# Mutating a nanobody against a RelE/ParE family toxin

The target was a type II toxin-antitoxin system RelE/ParE family toxin from Lautropia.

Target sequence: MTVVKYKVIEDSVRARQDVERIVADYLEQDAERAGLHFAEALQKAYRHIARFPGTGSSRYEHVLQLPGLKFWRVPGYPHLVFYVEHPEQISVLRVLHGQRDIPAFLTE

Starting nanobody, numbered sequentially: QVQLQESGGGLVQAGGSLRLSCAASGSILFIYTLGWYRQAPGKEREFVAGIDSKGSPDYADSVKGRFTISRDNDTVYLQMNSLKPEDTAVYYCAARQLFRPLSRGEPDYWGQGTQVTVSS

A model of the two together, with the target as the first chain:
Amino acid sequence: MTVVKYKVIEDSVRARQDVERIVADYLEQDAERAGLHFAEALQKAYRHIARFPGTGSSRYEHVLQLPGLKFWRVPGYPHLVFYVEHPEQISVLRVLHGQRDIPAFLTE
Amino acid sequence: QVQLQESGGGLVQAGGSLRLSCAASGSILFIYTLGWYRQAPGKEREFVAGIDSKGSPDYADSVKGRFTISRDNDTVYLQMNSLKPEDTAVYYCAARQLFRPLSRGEPDYWGQGTQVTVSS
């Protein structure tokens, strides 16, 4: 019997603020249903990362010089969950729009 | 930012009832599980009840059948019936982002607490 193991997700204050901003943006555009569906899709992305943290893309690891940095895309949305796996937990660092927010993240 | 403010605590005799309210404010409360923890003197905070934005409730075993949690948009209620002296505690409203169960991890936000005292 294979035991399914999920690592604990610890999302940073900054990542939680990212999520609040994204959902608020949908509400400002009168797209409440899209905001709700984004939150549900993000939860699915978190569950995937918790179970299969090694499957994320390392595309930005070298450019940002952040060893171990991976991302997973929110299903059905352009947003990326940036994270680093640690022995006891997974740190979610940011949740960013893949086209609008990456330039700002690169200059931080 | 989510802000939580409890009300409705007080003194009640054993067997009585009380209804707690938690007024939640924030722009995006619909992605939060809201609910209640309690802390009796000299004990750790313990989960009491939680409810997500879809109205799906969860209860600690010690209160099932006696307490009912409900949610009306950004206000959460805890109806406490058949109260016992062991229910005496400070009751805290709590919130957790992304529909995650309140019972299975650290809440992201806390209220200031409201005292419930059940006399014998």

All structures and outcomes here are computed predictions, untested by experiment.

## Trial 1: Q97Y+R100H

Predicted binding for the Q97Y+R100H variant was weaker than for the starting design, which remained the running best. In the binder's CDR3 loop, Q97 had packed against target R16 and V19 and hydrogen-bonded to the R16 backbone. Tyrosine kept the packing but lost the bond. H100 traded arginine's salt bridge with target D11 for packing and hydrogen bonds around I9 and D11, which may have been poor compensation.

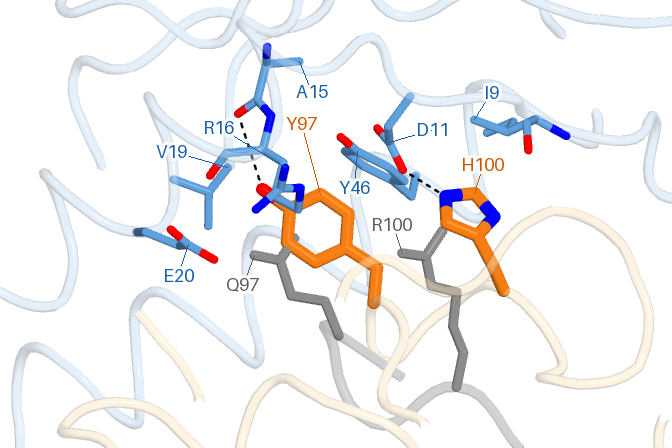
Q97Y+R100H near target I9, D11, R16 and V19, with old side chains gray, new ones orange and target residues blue. Only one of the repeated predictions is pictured each time, with dashes for its possible hydrogen bonds; the description keeps to bonds found in a majority of the models.

## Trial 2: S27D+I28F

Swapped into the running best, S27D+I28F impaired predicted binding. In CDR1, S27 had grazed target L27, while I28 lay against helical residues E20, V23 and A24. The variant could not be placed reliably, so crowding by phenylalanine is only a guess.

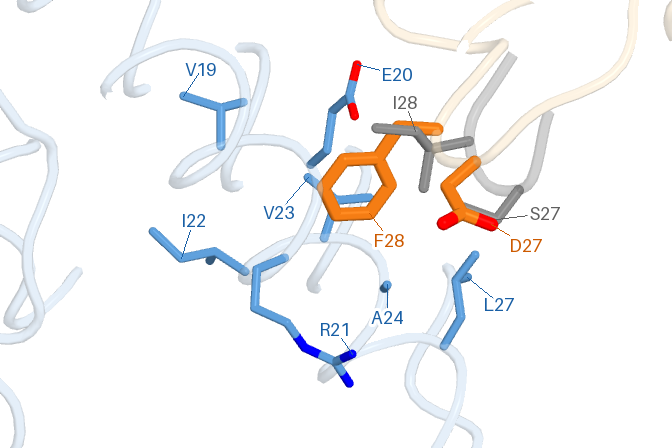
S27D+I28F overlaid on the earlier pose, near target E20, V23, A24 and L27.

## Trial 3: I31F+Q97I

The verdict on I31F+Q97I was much poorer predicted binding. CDR1 residue I31 had rested on target V23, and Q97 had bonded to the target backbone. Phenylalanine added bulk and isoleucine removed a polar side chain, but without a dependable pose neither could be blamed.

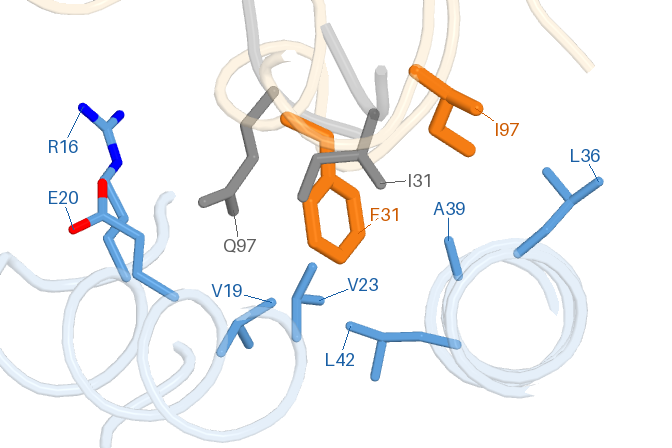
I31F+Q97I near target R16, V19 and V23.

## Trial 4: I28K+L98Q

The I28K+L98Q variant was expected to lose much of its affinity. I28 had covered target V23 and A24, and CDR3 residue L98 had packed on target L42. No convincing pose emerged, though charged or polar tips plausibly suited these greasy surfaces poorly.

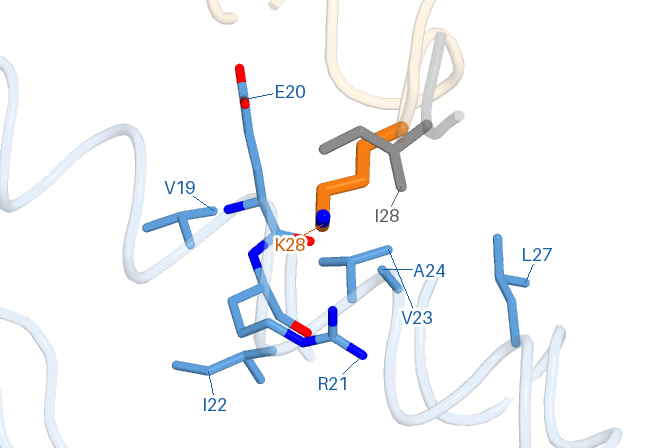
I28K overlaid on the earlier pose, near target E20, V23 and A24.

## Trial 5: K54E+F99G

K54E+F99G greatly weakened modelled binding. K54, in CDR2, had no stable contact, whereas F99, in CDR3, had leaned on target A39 and Q43. The variant's placement was uncertain. Glycine removed the ring and probably loosened the loop, but the charge reversal could also have mattered on a surface with several acidic residues.

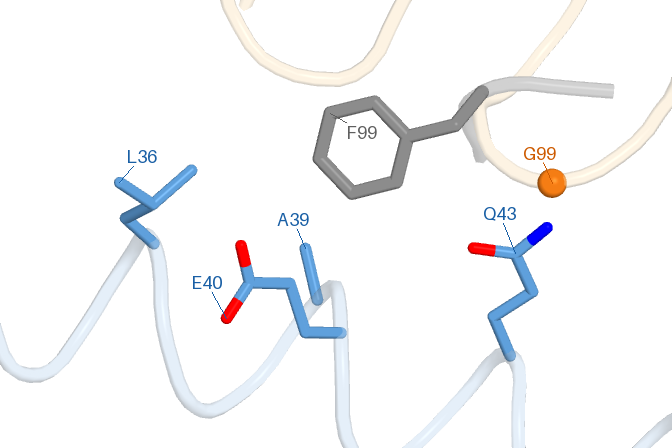
F99G overlaid on the earlier pose, near target A39 and Q43.

## Trial 6: F30Y+R100Q

Against the running best, F30Y+R100Q was predicted to be roughly equivalent and was not kept. In CDR1, tyrosine preserved F30's packing on target V23, G35 and L36, though not L27. Q100 replaced the salt bridge to target D11 with a hydrogen bond to the I9 backbone, suggesting that the bridge was dispensable.

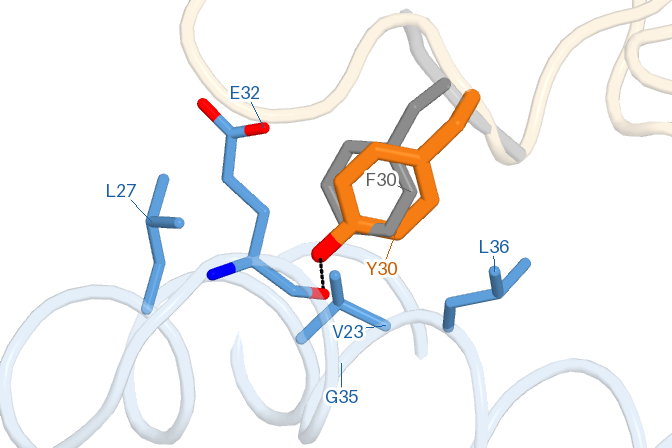
F30Y near target V23, L27, G35 and L36.

## Trial 7: F99Y+R100H

Predicted binding for F99Y+R100H seemed level with the running best, which stayed in place. The ring at 99 moved from target A39 and Q43 to V19 and L42, still finding hydrophobic partners. H100 gave up the salt bridge and packed on target Y46. Since R100H was tolerated here, Q97Y became the likelier culprit in trial 1.

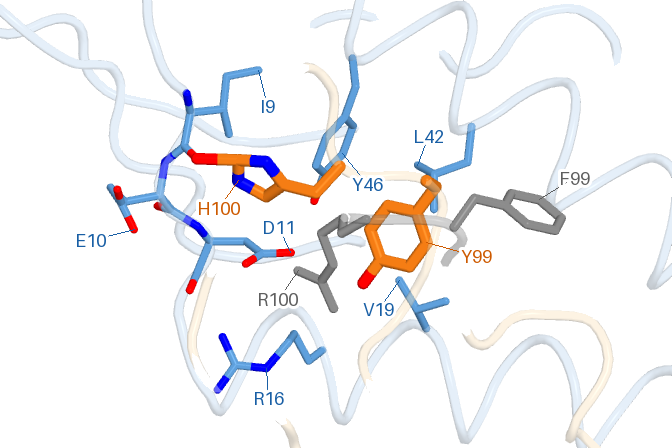
F99Y+R100H near target V19, L42 and Y46, with the old binder overlaid on the new pose.

## Trial 8: R104E+E106R

Introducing R104E+E106R boosted predicted binding, and this variant became the running best. Neither CDR3 position held a lasting target contact before or after. Elsewhere, binder D108 settled against target R16, an opposite charge, while also approaching the like-charged D11, and binder Y109 lost its hydrogen bond to target E20. The charge swap may have acted through loop shape, but the contacts did not clearly explain the gain.

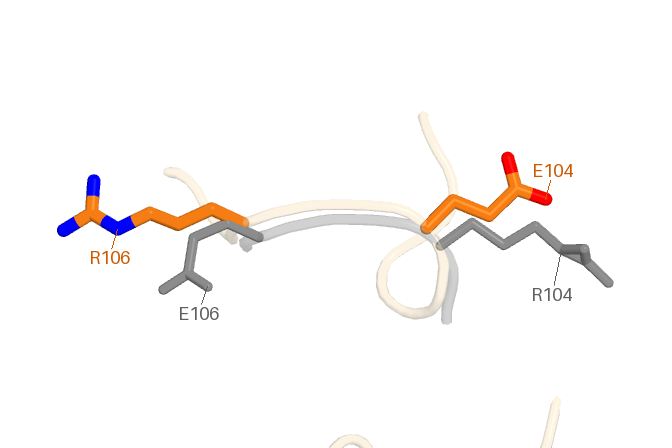
R104E+E106R, with no target residue close enough to be drawn.

## Trial 9: F30W+D108E

For F30W+D108E, the upshot was poorer predicted binding. Tryptophan covered the same target residues as F30: V23, L27, G35 and L36. The longer E108, however, lost the salt bridge that D108 made with target R16 while staying near D11. Keeping the repulsion without that attraction plausibly hurt.

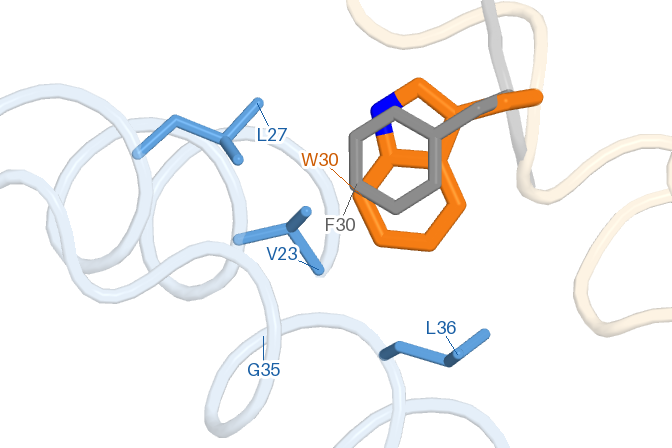
F30W near target V23, L27, G35 and L36.

## Trial 10: I28G+F99Y

The I28G+F99Y variant was predicted to lose affinity. I28 had been packing on target V23, A24 and L27, a patch that glycine only brushed. F99, which in the running best lay on target L36, A39 and E40, became a tyrosine that bonded to D11 and packed on V19, L42, Q43 and Y46. F99Y had been tolerated earlier, so the missing side chain at 28 was the stronger suspect.

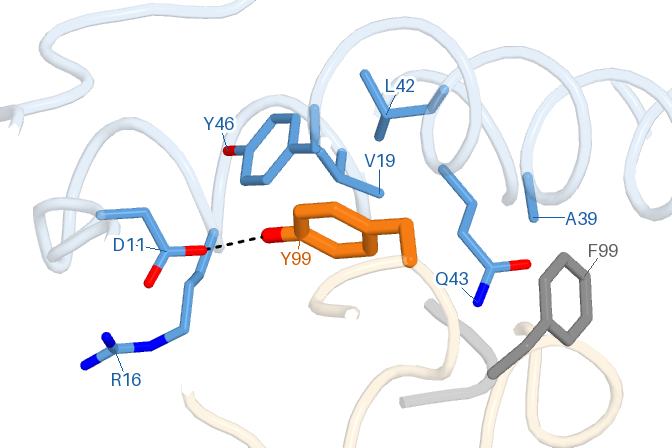
F99Y near target D11, V19, L42 and Y46, with the old binder overlaid on the new pose.

## Trial 11: I28K+D108T

I28K+D108T sharply weakened computed binding. Lysine lay along target E20, V23 and A24 without forming a salt bridge to E20. T108 still touched target R16 but could not pair with its charge. Both variants carrying K28 fared badly, hinting that a long, charged side chain did not suit this site.

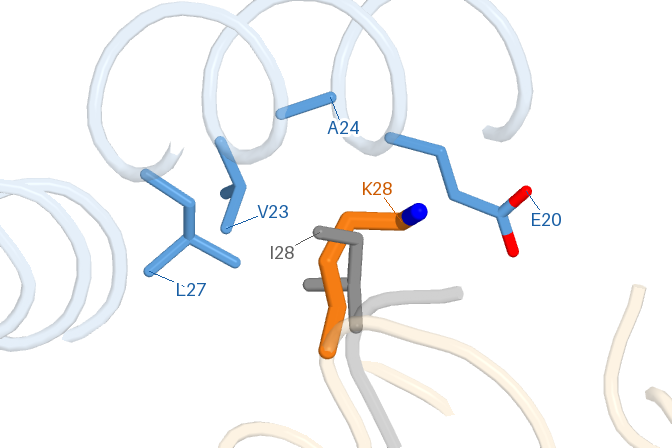
I28K near target E20, V23, A24 and L27.

## Trial 12: L29F+Q97L

Compared with the running best, L29F+Q97L was about equal in predicted binding and was set aside. CDR1 position 29 made no sustained contact either way. L97 retained the packing on target R16 and V19 without the backbone hydrogen bond, while binder F99, R100 and Y109 gained packing. Loss of that bond alone therefore seemed insufficient to explain trials 1 and 3, where shape may have mattered more.

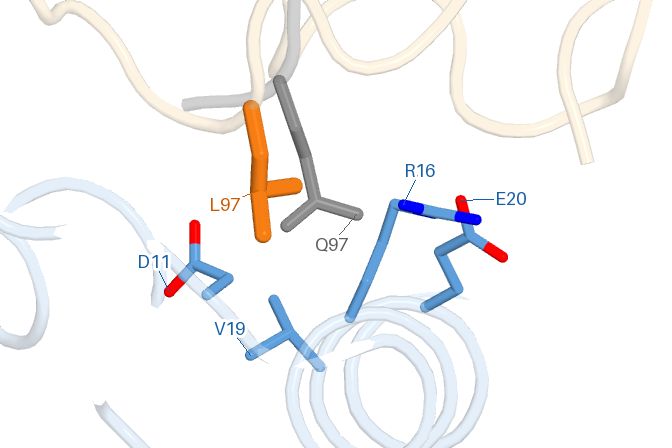
Q97L near target R16 and V19.

## Trial 13: I28V+F30W

Modelled binding strength for I28V+F30W appeared to match the running best, which was retained. Valine kept target V23 and A24, exchanging L27 for E20, and W30 again preserved the contacts of F30. A compact branched residue apparently sufficed at 28, and the tolerance of tryptophan pointed toward D108E as the problem in trial 9.

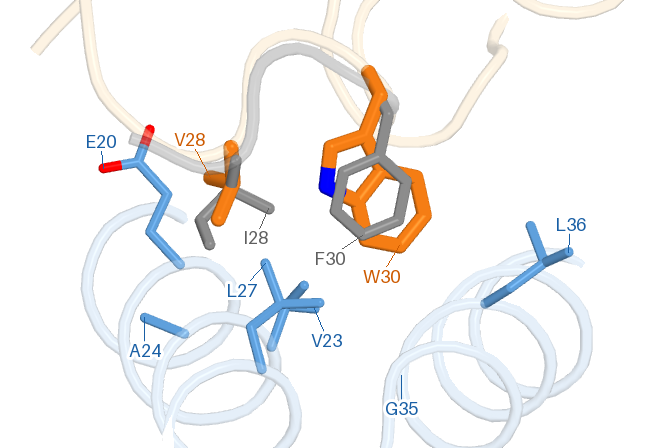
I28V+F30W near target E20, V23, A24, L27 and L36.

## Trial 14: I28T+D108A

Placed in the running best, I28T+D108A left predicted binding essentially unaltered and was not adopted. The nanobody took a different pose, with T28 on target L42 and Y46 instead of V23, A24 and L27. A108 lost both the attraction to target R16 and the repulsion from D11. The tie thus said little about either mutation in the original arrangement.

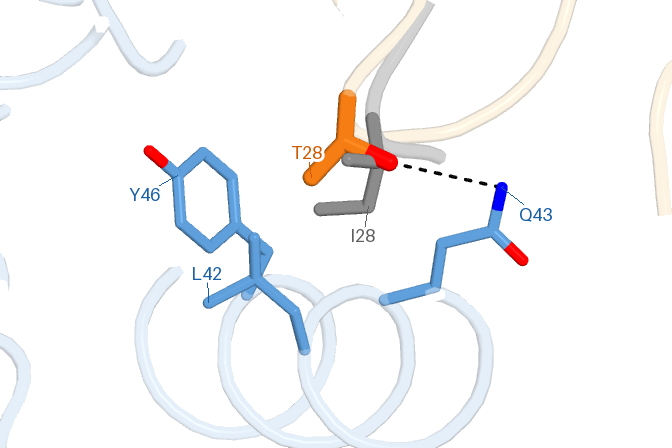
I28T near target L42 and Y46, with the old binder overlaid on the new pose.

## Trial 15: I28T+R106K

The result for I28T+R106K was improved predicted binding, making it the running best. Threonine kept isoleucine's contact with target V23, gave up A24 and L27, and hydrogen-bonded to E20. Its methyl and hydroxyl groups suited a spot where a hydrophobic residue neighbors an acid. Binder Q97 also gained a bond to target E20, and Y32 packed against that glutamate. K106, like R106, had no steady contact, so T28 offered the more direct explanation, although it was never tested alone.

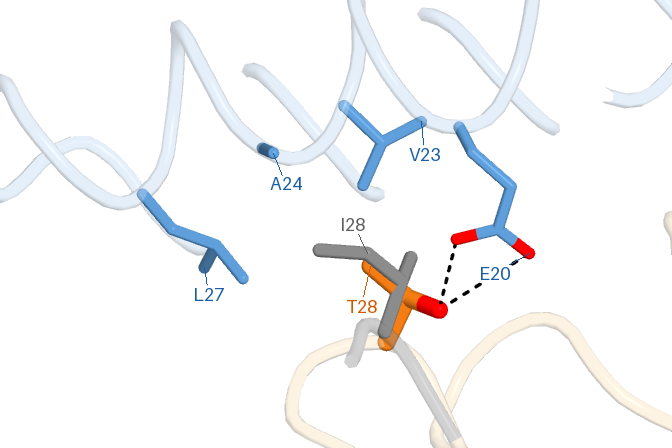
I28T near target E20, V23, A24 and L27.

## Trial 16: L98R+F99Y

The L98R+F99Y variant was expected to suffer a large drop in affinity. In the running best, L98 nestled among target V19, A39, L42 and Y46, with F99 alongside on L36, A39 and E40. The variant's pose was unresolved, but burying arginine's charge in that hydrophobic site would probably be costly.

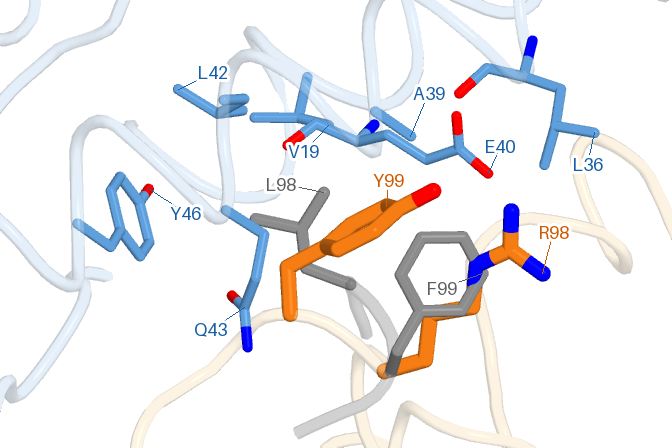
L98R+F99Y overlaid on the earlier pose, near target V19, A39, L42 and Y46.

## Trial 17: L98F+F99Y

L98F+F99Y severely weakened predicted binding. F98 touched only target A39 and E40, while Y99 took over V19, L42 and Y46 and bonded to D11. Binder Q97 lost its bond to target E20, and R100 left target I9 and approached the like-charged R16. The ring at 98 apparently fitted leucine's site poorly, rearranging the loop.

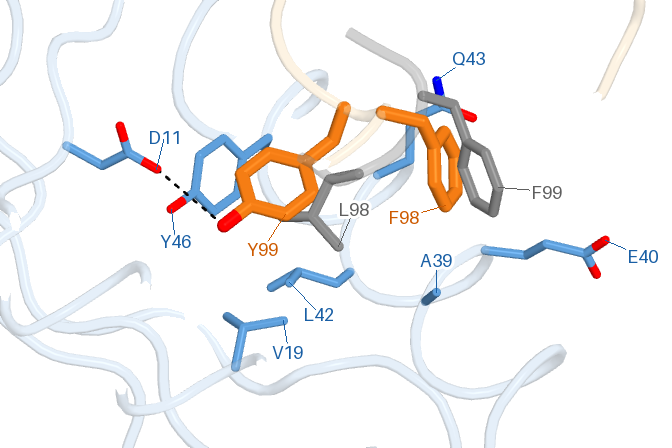
L98F+F99Y near target V19, A39, E40, L42 and Y46.

## Trial 18: S27G+L98I

Set against the running best, S27G+L98I was predicted to be far weaker. G27 lost serine's glancing contact with target L27. I98 lost all of leucine's packing, making just a backbone hydrogen bond to target Q43, and binder F99 shifted onto target V19 and L42. Although S27G may have contributed, even an isomer of leucine seemed unable to fill its place.

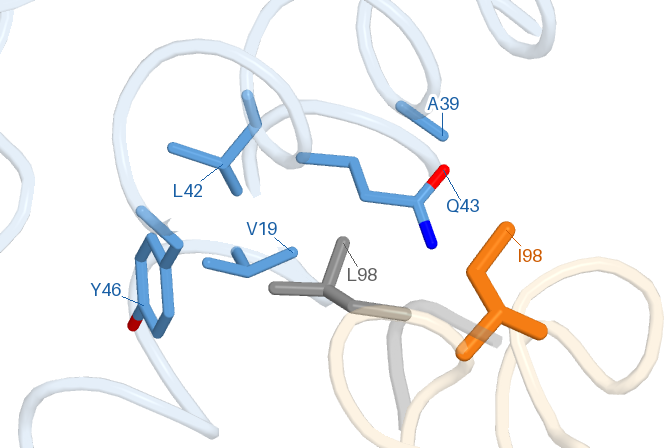
L98I near target V19, A39, L42, Q43 and Y46.

## What the predictions favor

The best design came from trial 15 and carried I28T+R104E+E106K relative to the start. Its predicted binding was far better than the starting design's, with moderate confidence in the modelled interface.

Final sequence: QVQLQESGGGLVQAGGSLRLSCAASGSTLFIYTLGWYRQAPGKEREFVAGIDSKGSPDYADSVKGRFTISRDNDTVYLQMNSLKPEDTAVYYCAARQLFRPLSEGKPDYWGQGTQVTVSS

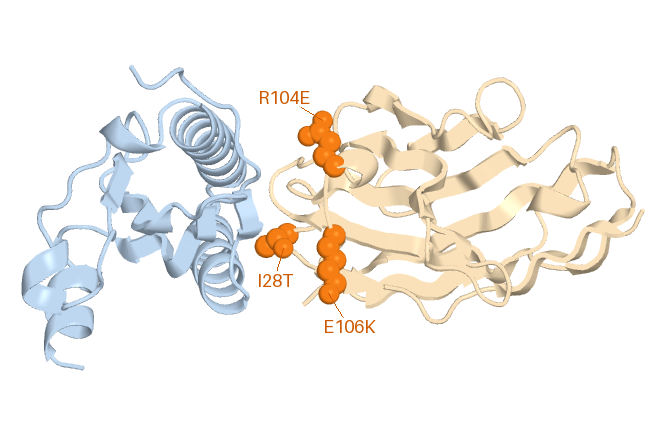
The whole final complex, with the target pale blue, the binder pale orange and side chains that differ from the start as orange spheres.

The predictions favored a hydrophobic center, with leucine at binder position 98 against target V19, A39, L42 and Y46. Every replacement there accompanied a large loss, though always with a second mutation. Phenylalanine remained the safest choice at 99, on target L36, A39 and E40. Position 30 accepted each aromatic residue tried over target V23 and L36, and I31 rested on target A39.

Around this center, the best model placed hydrogen-bonding side chains at binder 28, 32 and 97 beside target E20, although valine at 28 and leucine at 97 were tolerated earlier. Binder K54, R100 and D108 paired with target E40, D11 and R16 respectively, with position 100 appearing the most forgiving. E104 and K106 were worth keeping despite lacking steady contacts.

The predictions argued for avoiding lysine, phenylalanine or glycine at binder 28, glycine at 99, tyrosine or isoleucine at 97, glutamate or threonine at 108 and, above all, replacement of L98.